# Side-chain substitutions in a minibinder against MraZ

The target is the bacterial transcriptional regulator MraZ.

Target sequence: MFAGRYEYSIDDKSRVSIPAKFREALGQSYDLRLILTNLDGCIVAYPYQEWLAIQDKVSSTGPIRKEARAFLRYFYSGASECPIDKLGRILIPQALKTDAHIQKNVVIIGVGKKIEVWAKEKWEELVRLATADPDQIADIVSELGL

Starting binder: SLLEARRARNQRLISEQMNKFLAVLDQIDALSEKYGEDDPEVQAFFERDVKETFETWKEVMDKAEAEERAAQ

The predicted pose of the binder on its target:
Amino acid sequence: MFAGRYEYSIDDKSRVSIPAKFREALGQSYDLRLILTNLDGCIVAYPYQEWLAIQDKVSSTGPIRKEARAFLRYFYSGASECPIDKLGRILIPQALKTDAHIQKNVVIIGVGKKIEVWAKEKWEELVRLATADPDQIADIVSELGL
Amino acid sequence: SLLEARRARNQRLISEQMNKFLAVLDQIDALSEKYGEDDPEVQAFFERDVKETFETWKEVMDKAEAEERAAQ
């Protein structure tokens, strides 16, 4: 499982480090193959085994609404295998960076079975919006039993 | 180098499987417009052709990993 938040930057060759804790988890539970694509305004990275589980779900769900098929076009057309190199880095395809509005500074987070890579400024806006209403936050915390 | 050539070939094969999946979605769009999304023939086509595309994708990925391990 992946958890945590890390701030990195993409170098001039479009490479970014994967946190050591995430690389350890990959080596212990999966392998070092990652499939990257765009989702919800960020880049998501799935361990290969989790990618296979997604494919199983898609193939077994049956034909879906037109809107969901359009999403699948977007989701799969962006999918790229981005292996972790010997220095613990991945090469991020330009198209995925463009769609995620990533230029240099990123926030990499662990979200259970996947990793997300956010443009730092988009992450900061997401956090600002999520915490803008203290009463709403208090309600959510109560509903979730936090 | 031989490793770079293998990686380029494998990336090309993966892209071909992606294009096949997208083509299946195009066919589903056409069938769904003609018969409806819930039509049993549309359902069967989706399951069969999507599954075949993903199985081929898995075969390419697994073979590529085996080649990488053997070259190590």

Every structure and outcome below is a computed prediction, with nothing measured in a lab.

## Position 28 and the face of helix 2

Trial 1 is I28->T: no predicted change in binding. The binder's I28, on helix 1, rests against target R69, and threonine does the same. This suggests that a smaller, more polar branched side chain is enough here. The starting design remains the template, meaning the best design so far, on which each substitution is made.

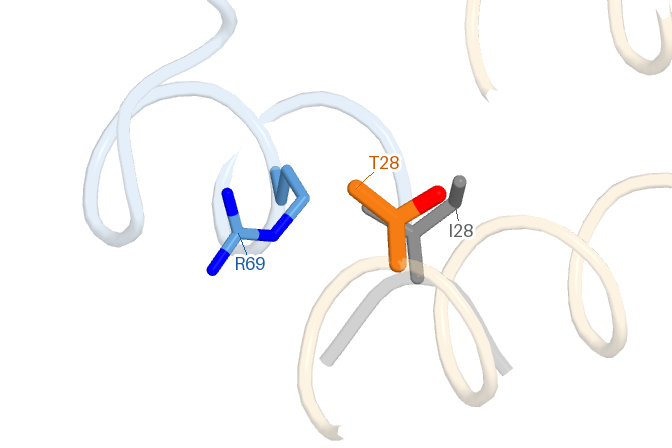
I28->T beside target R69, with the old side chain in gray, the new one in orange and the target in blue. These views use one predicted model apiece and draw its polar contacts as dashes; some don't hold up in repeat predictions, and the text doesn't count them.

With D62->Q in place, the binder is predicted to underperform the template. D62, on helix 2, forms a salt bridge with target R33 and a hydrogen bond with target Y48. Glutamine is longer and uncharged, so it may suit that pair less well, although the variant cannot be placed reliably enough to check.

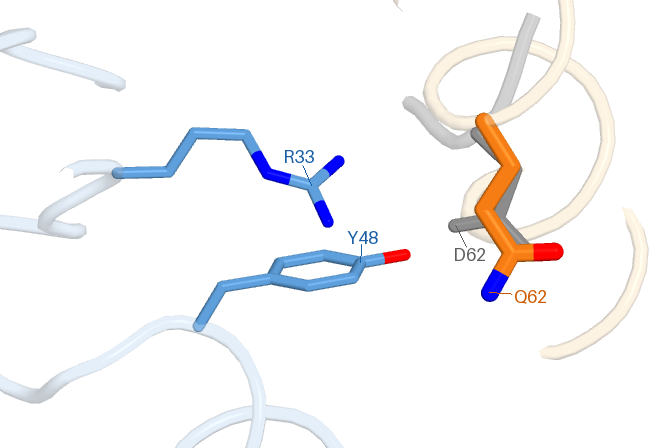
D62->Q laid onto the earlier design's pose, with target R33 and Y48.

If the binder undergoes F46->L, its complex is expected to form far less readily. F46 sits early in helix 2, against target V58, G62 and P63. The variant has no dependable pose, so I can only infer that leucine, though hydrophobic, cannot cover this patch as a broad ring does.

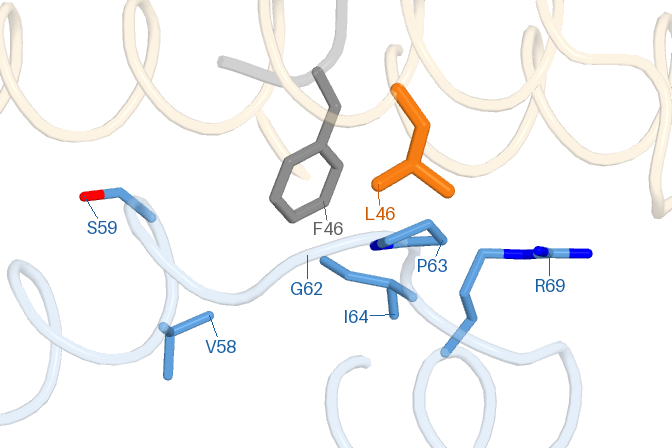
F46->L with target V58, S59, G62, P63, I64 and R69.

The M61->F substitution compromises predicted affinity. M61, on helix 2, lies against target Y48 and E81 and makes a backbone hydrogen bond to target R33. A rigid ring may fit poorly where flexible methionine can adapt, but the variant's placement is too uncertain to show this.

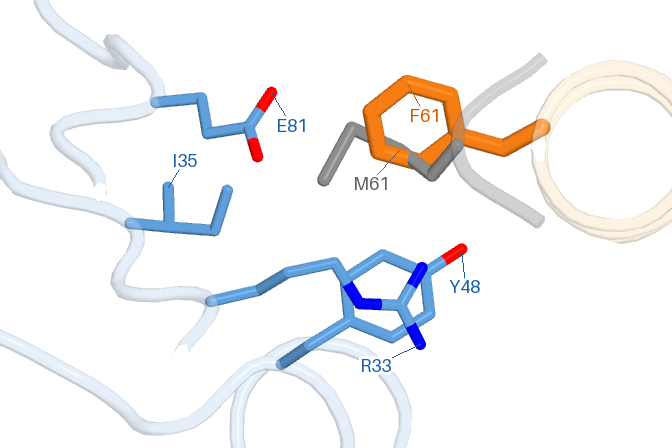
M61->F among target R33, I35, Y48 and E81.

For K58->E, predicted binding moves downward. The binder's K58, on helix 2, touches target L52 and has no salt bridge to the target to lose. The contacts therefore do not explain the cost of reversing its charge, and the variant offers no trustworthy pose to inspect.

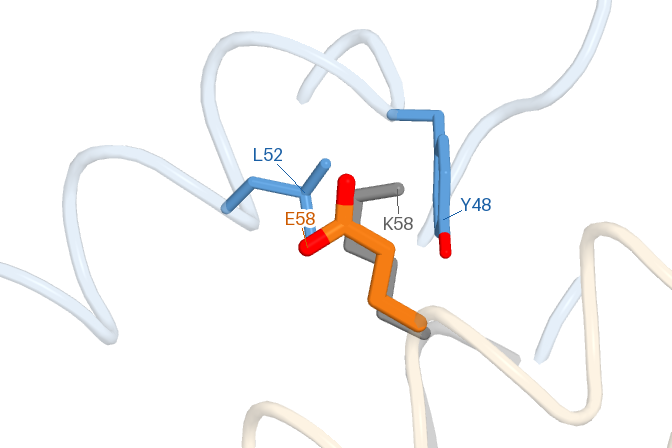
K58->E near target Y48 and L52.

Trial 6 is E65->Y: a far better binder, as predicted. The glutamate, late in helix 2, leans on target R33 without forming a salt bridge. Tyrosine keeps that contact and also reaches target D31. Its ring probably offers the arginine a broader surface while removing a negative charge near the aspartate.

Elsewhere, binder W57 gains contacts with target I35, Y48 and Q55, while binder M18 loses target S77. Y65 is carried forward in the new template.

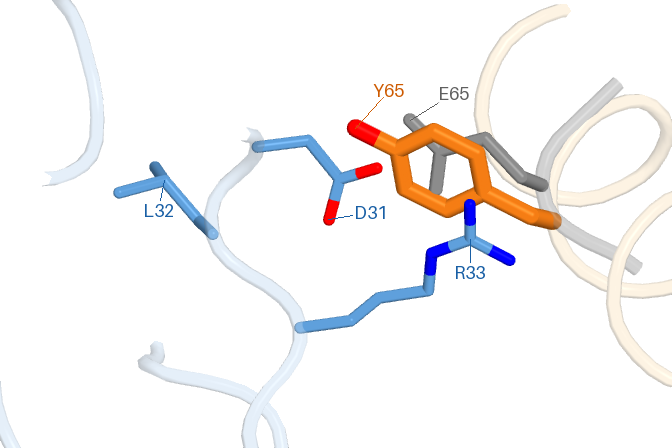
E65->Y beside target D31, L32 and R33.

With F54->V in place, modelled binding falls far below the template's. F54, midway along helix 2, spans target Q55, V58 and Y76, whereas valine reaches only Q55. Binder M61 also loses its contacts with target R33 and E81. A few new contacts appear elsewhere, but they seem unable to make up for the missing ring.

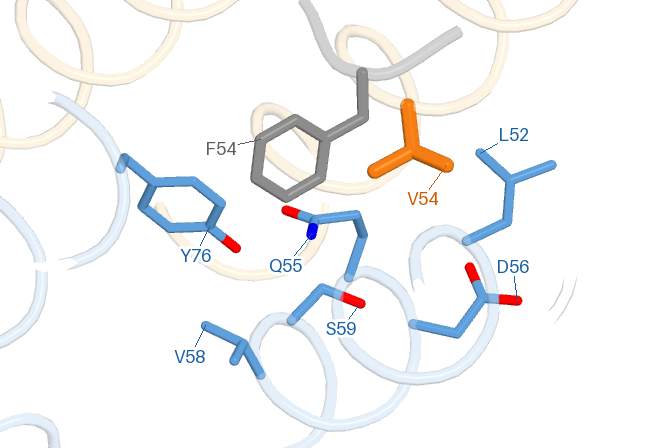
F54->V with target L52, Q55, D56, V58, S59 and Y76.

If the binder takes D62->E, the complex is expected to form less readily. Glutamate keeps the charge, yet it only rests against target Y48, losing both the hydrogen bond to it and the salt bridge to target R33. Glutamine and glutamate are each one carbon longer than aspartate, so the likely lesson is that length matters here even when the charge is preserved.

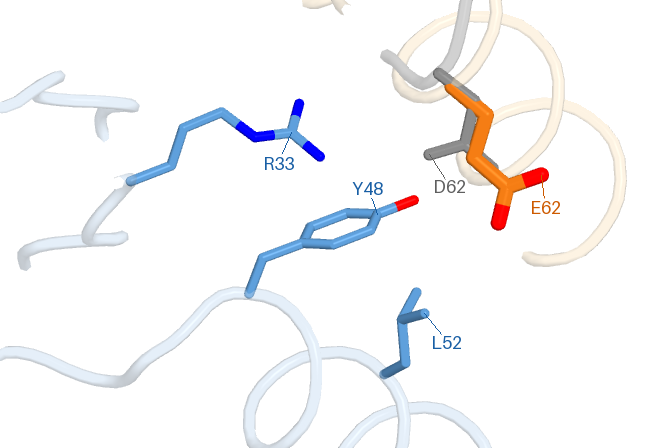
D62->E with target R33, Y48 and L52.

## Helix 1 along target residues 69 to 79

The M18->K substitution boosts predicted affinity. Methionine at this helix 1 position contacts target Y76. Lysine instead lies against target A79 and hydrogen bonds to the backbone of target S77 and A79. Its amino group can donate to backbone carbonyls, which methionine cannot, and that may account for the gain in this template.

Binder F21 also picks up target L72, and binder W57 trades target I35, Y48 and Q55 for Y76. The template now carries M18->K/E65->Y.

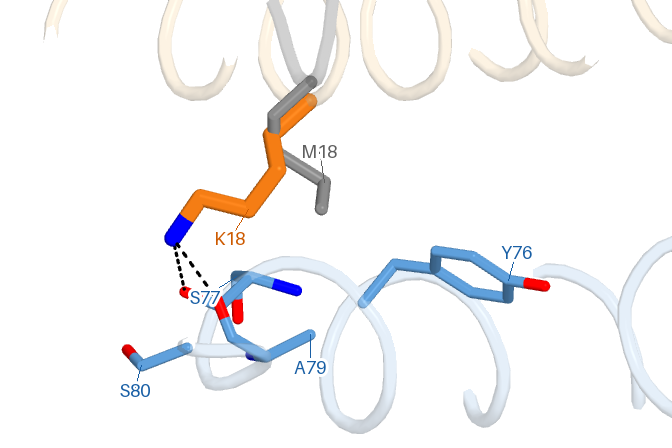
M18->K beside target Y76, S77, A79 and S80.

For I28->M, predicted binding heads sharply downward. Methionine still touches target R69, but the binder's pose shifts. Binder F21 and L25 come off target L72 and binder V50 leaves target S59, while binder Q11 and K58 find new partners. Since threonine is tolerated in the starting design, this position may prefer a compact, branched side chain to a long one.

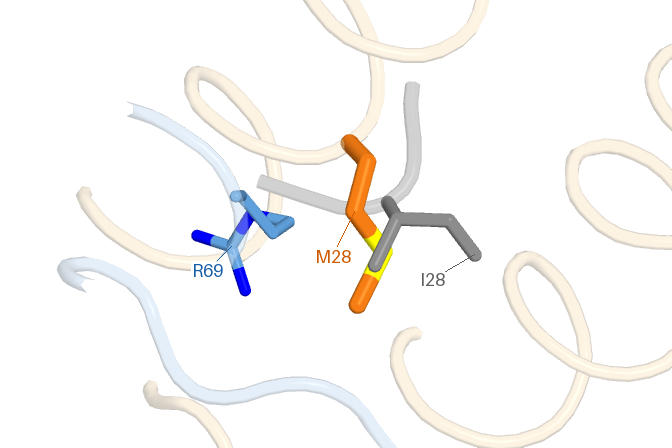
I28->M next to target R69.

Trial 11 is D29->V: a far worse binder by prediction. D29, on helix 1, forms salt bridges with both R69 and R73 of the target. Valine merely touches the first of these, and binder F21, L22 and L25 lose contacts with target L72 or R73. The carboxylate probably holds this stretch of helix against the two arginines, a job no hydrophobic side chain does in the same way.

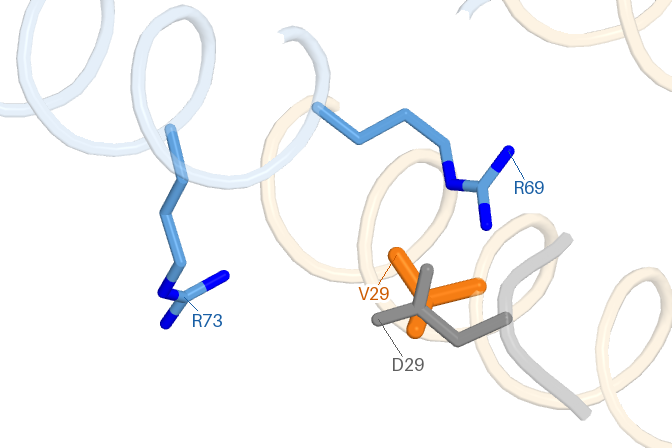
D29->V facing target R69 and R73.

With L25->P in place, the binder is predicted to trail the template by a wide margin. L25 nestles against target R69, L72 and R73, with a backbone hydrogen bond to R73, while proline only grazes R73. Proline also lacks the amide hydrogen that a helix relies on, so both lost packing and a disturbed helix 1 could contribute.

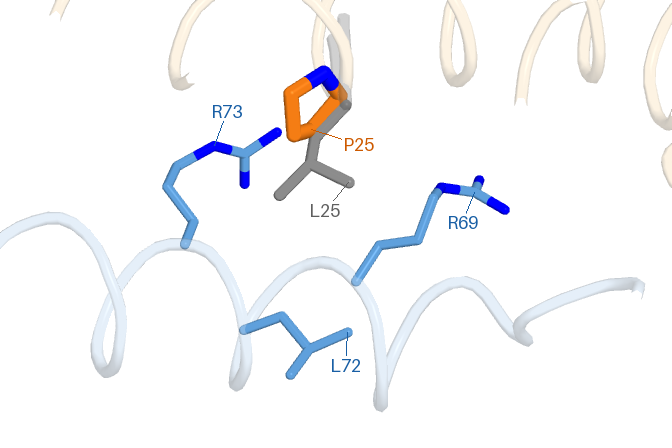
L25->P with target R69, L72 and R73.

## Helix 1 near target A79, S80 and E81

If the binder undergoes I14->F, its complex is expected to form more readily. I14 makes no consistent contact with the target, whereas phenylalanine reaches target I35, W51, A79, S80 and E81. The ring appears to fill a partly hydrophobic site beyond isoleucine's reach.

Binder R7 and Q11 also gain contact with target P83, and Q11 hydrogen bonds to the backbone of target E81, although a few contacts elsewhere drop out. The template becomes I14->F/M18->K/E65->Y.

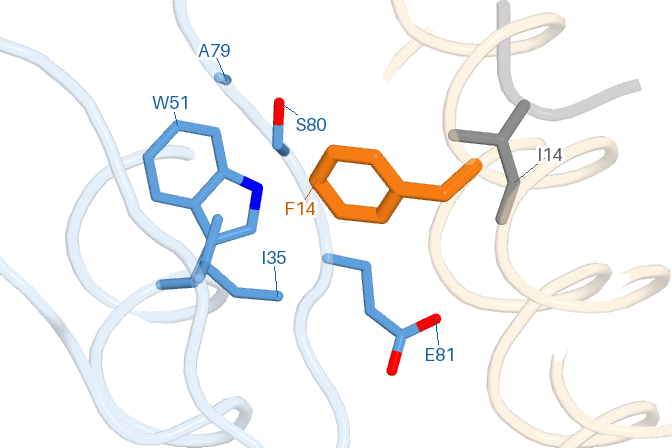
I14->F among target I35, W51, A79, S80 and E81.

The F14->L substitution severely compromises predicted affinity. Leucine only brushes target E81 and loses the rest of the ring's partners, and the new contacts of binder R7 and Q11 go too. With both isoleucine and leucine behind phenylalanine, the site seems to need the ring's size and flat shape as well as its hydrophobicity.

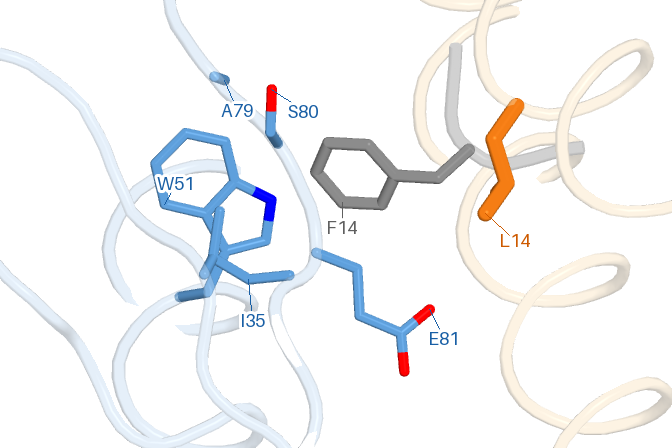
F14->L among target I35, W51, A79, S80 and E81.

For K18->G, predicted binding stays about level. Lysine touches target Y76, S77 and A79 and hydrogen bonds to the backbone of the latter two, while glycine keeps no lasting contact. The contacts do not explain this tolerance. One possibility is that binder F14 now secures this part of helix 1, making lysine less useful than in trial 9. The template keeps K18.

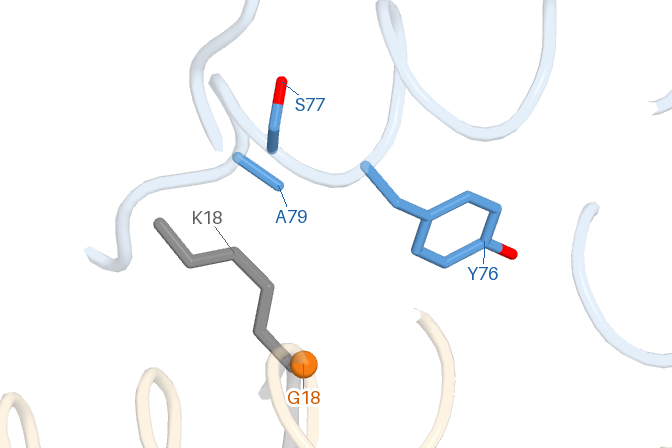
K18->G beside target Y76, S77 and A79.

## The middle of helix 2 and the rim by target R69

Trial 16 is W57->Q: a weaker predicted binder. W57, on helix 2, sits against target W51, Q55 and Y76, but glutamine makes only glancing contact with W51 and Q55. Farther along, binder D62 loses its hydrogen bond to target Y48, and the salt bridges from binder E68 to target R33 and from binder R69 to target D31 disappear. The large indole plausibly suits its aromatic neighbours and helps seat the rest of the helix.

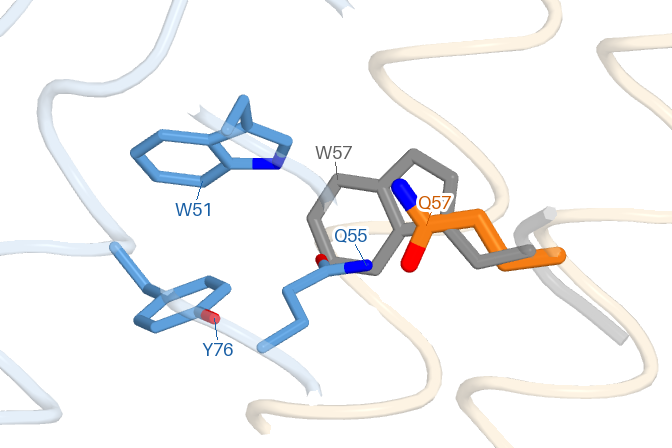
W57->Q with target W51, Q55 and Y76.

With V50->T in place, the binder roughly matches the template in modelled binding. Both side chains rest on target S59. They are nearly the same shape, and a hydroxyl beside a serine probably costs little. The template retains valine.

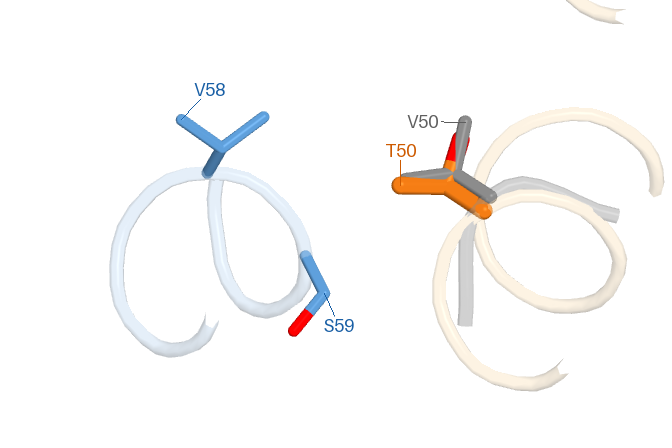
V50->T near target V58 and S59.

If this template takes K58->E, the complex is expected to form about as readily. Glutamate touches target L52 just as lysine does, and the template is unchanged. The same substitution is unfavourable in the starting design, so perhaps the contacts gained since then let the interface absorb it. A result in one background need not transfer to another.

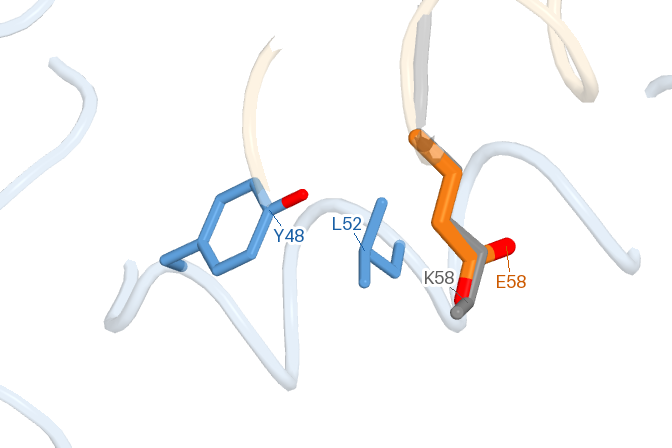
K58->E alongside target Y48 and L52.

The S32->Y substitution spares predicted affinity. Serine, near the end of helix 1, hardly reaches target R69. Tyrosine lies against that arginine, but binder I28 loses its own contact there, and the binder's loop residue E37 lets go of target K66. The gain and losses may simply cancel, and the template keeps serine.

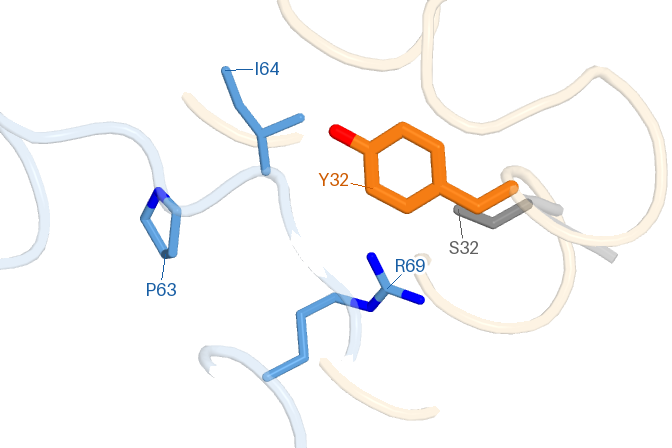
S32->Y with target P63, I64 and R69.

## The whole interface

The best design overall carries I14->F/M18->K/E65->Y. It is predicted to bind far better than the start, with a confidently modelled interface.

Final binder: SLLEARRARNQRLFSEQKNKFLAVLDQIDALSEKYGEDDPEVQAFFERDVKETFETWKEVMDKAYAEERAAQ

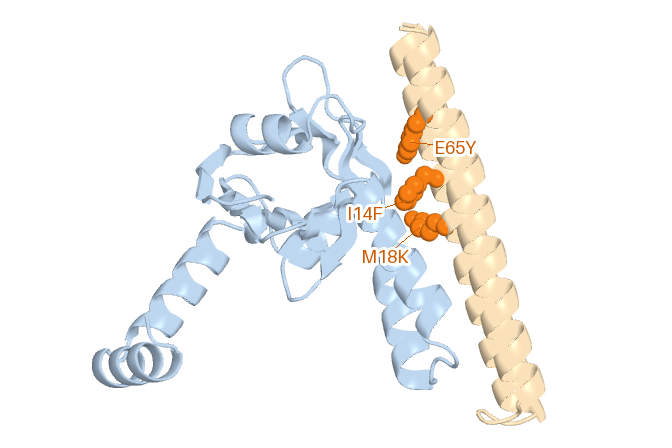
The final complex, with the target in pale blue, the binder in pale orange and the side chains of I14->F/M18->K/E65->Y as orange spheres.

Against MraZ, the predictions favor aromatic side chains along both binder helices. F14 fits by target I35, W51 and A79 to E81, and F46 covers the target loop around I64. Binder F54 and W57 share target Q55 and Y76, while binder Y65 lies against target R33. Between the rings, they favor leucine at binder position 25, against target L72 and R73, and methionine over phenylalanine at 61.

They also favor well-placed aspartates, with binder D29 pairing with target R69 and R73 and binder D62 hydrogen bonding to target Y48. Lysine at binder position 18 is preferred to methionine, though it seems dispensable once F14 is present. Binder positions 32 and 50 accept the substitutions tried, position 28 appears to want something compact, and tolerance at 58 depends on the background.

The changes to avoid, on these predictions, are smaller side chains in place of the rings at 14, 46, 54 and 57, proline at 25, methionine at 28, a hydrophobic replacement for the acid at 29, and a longer side chain at 62, even one with the same charge.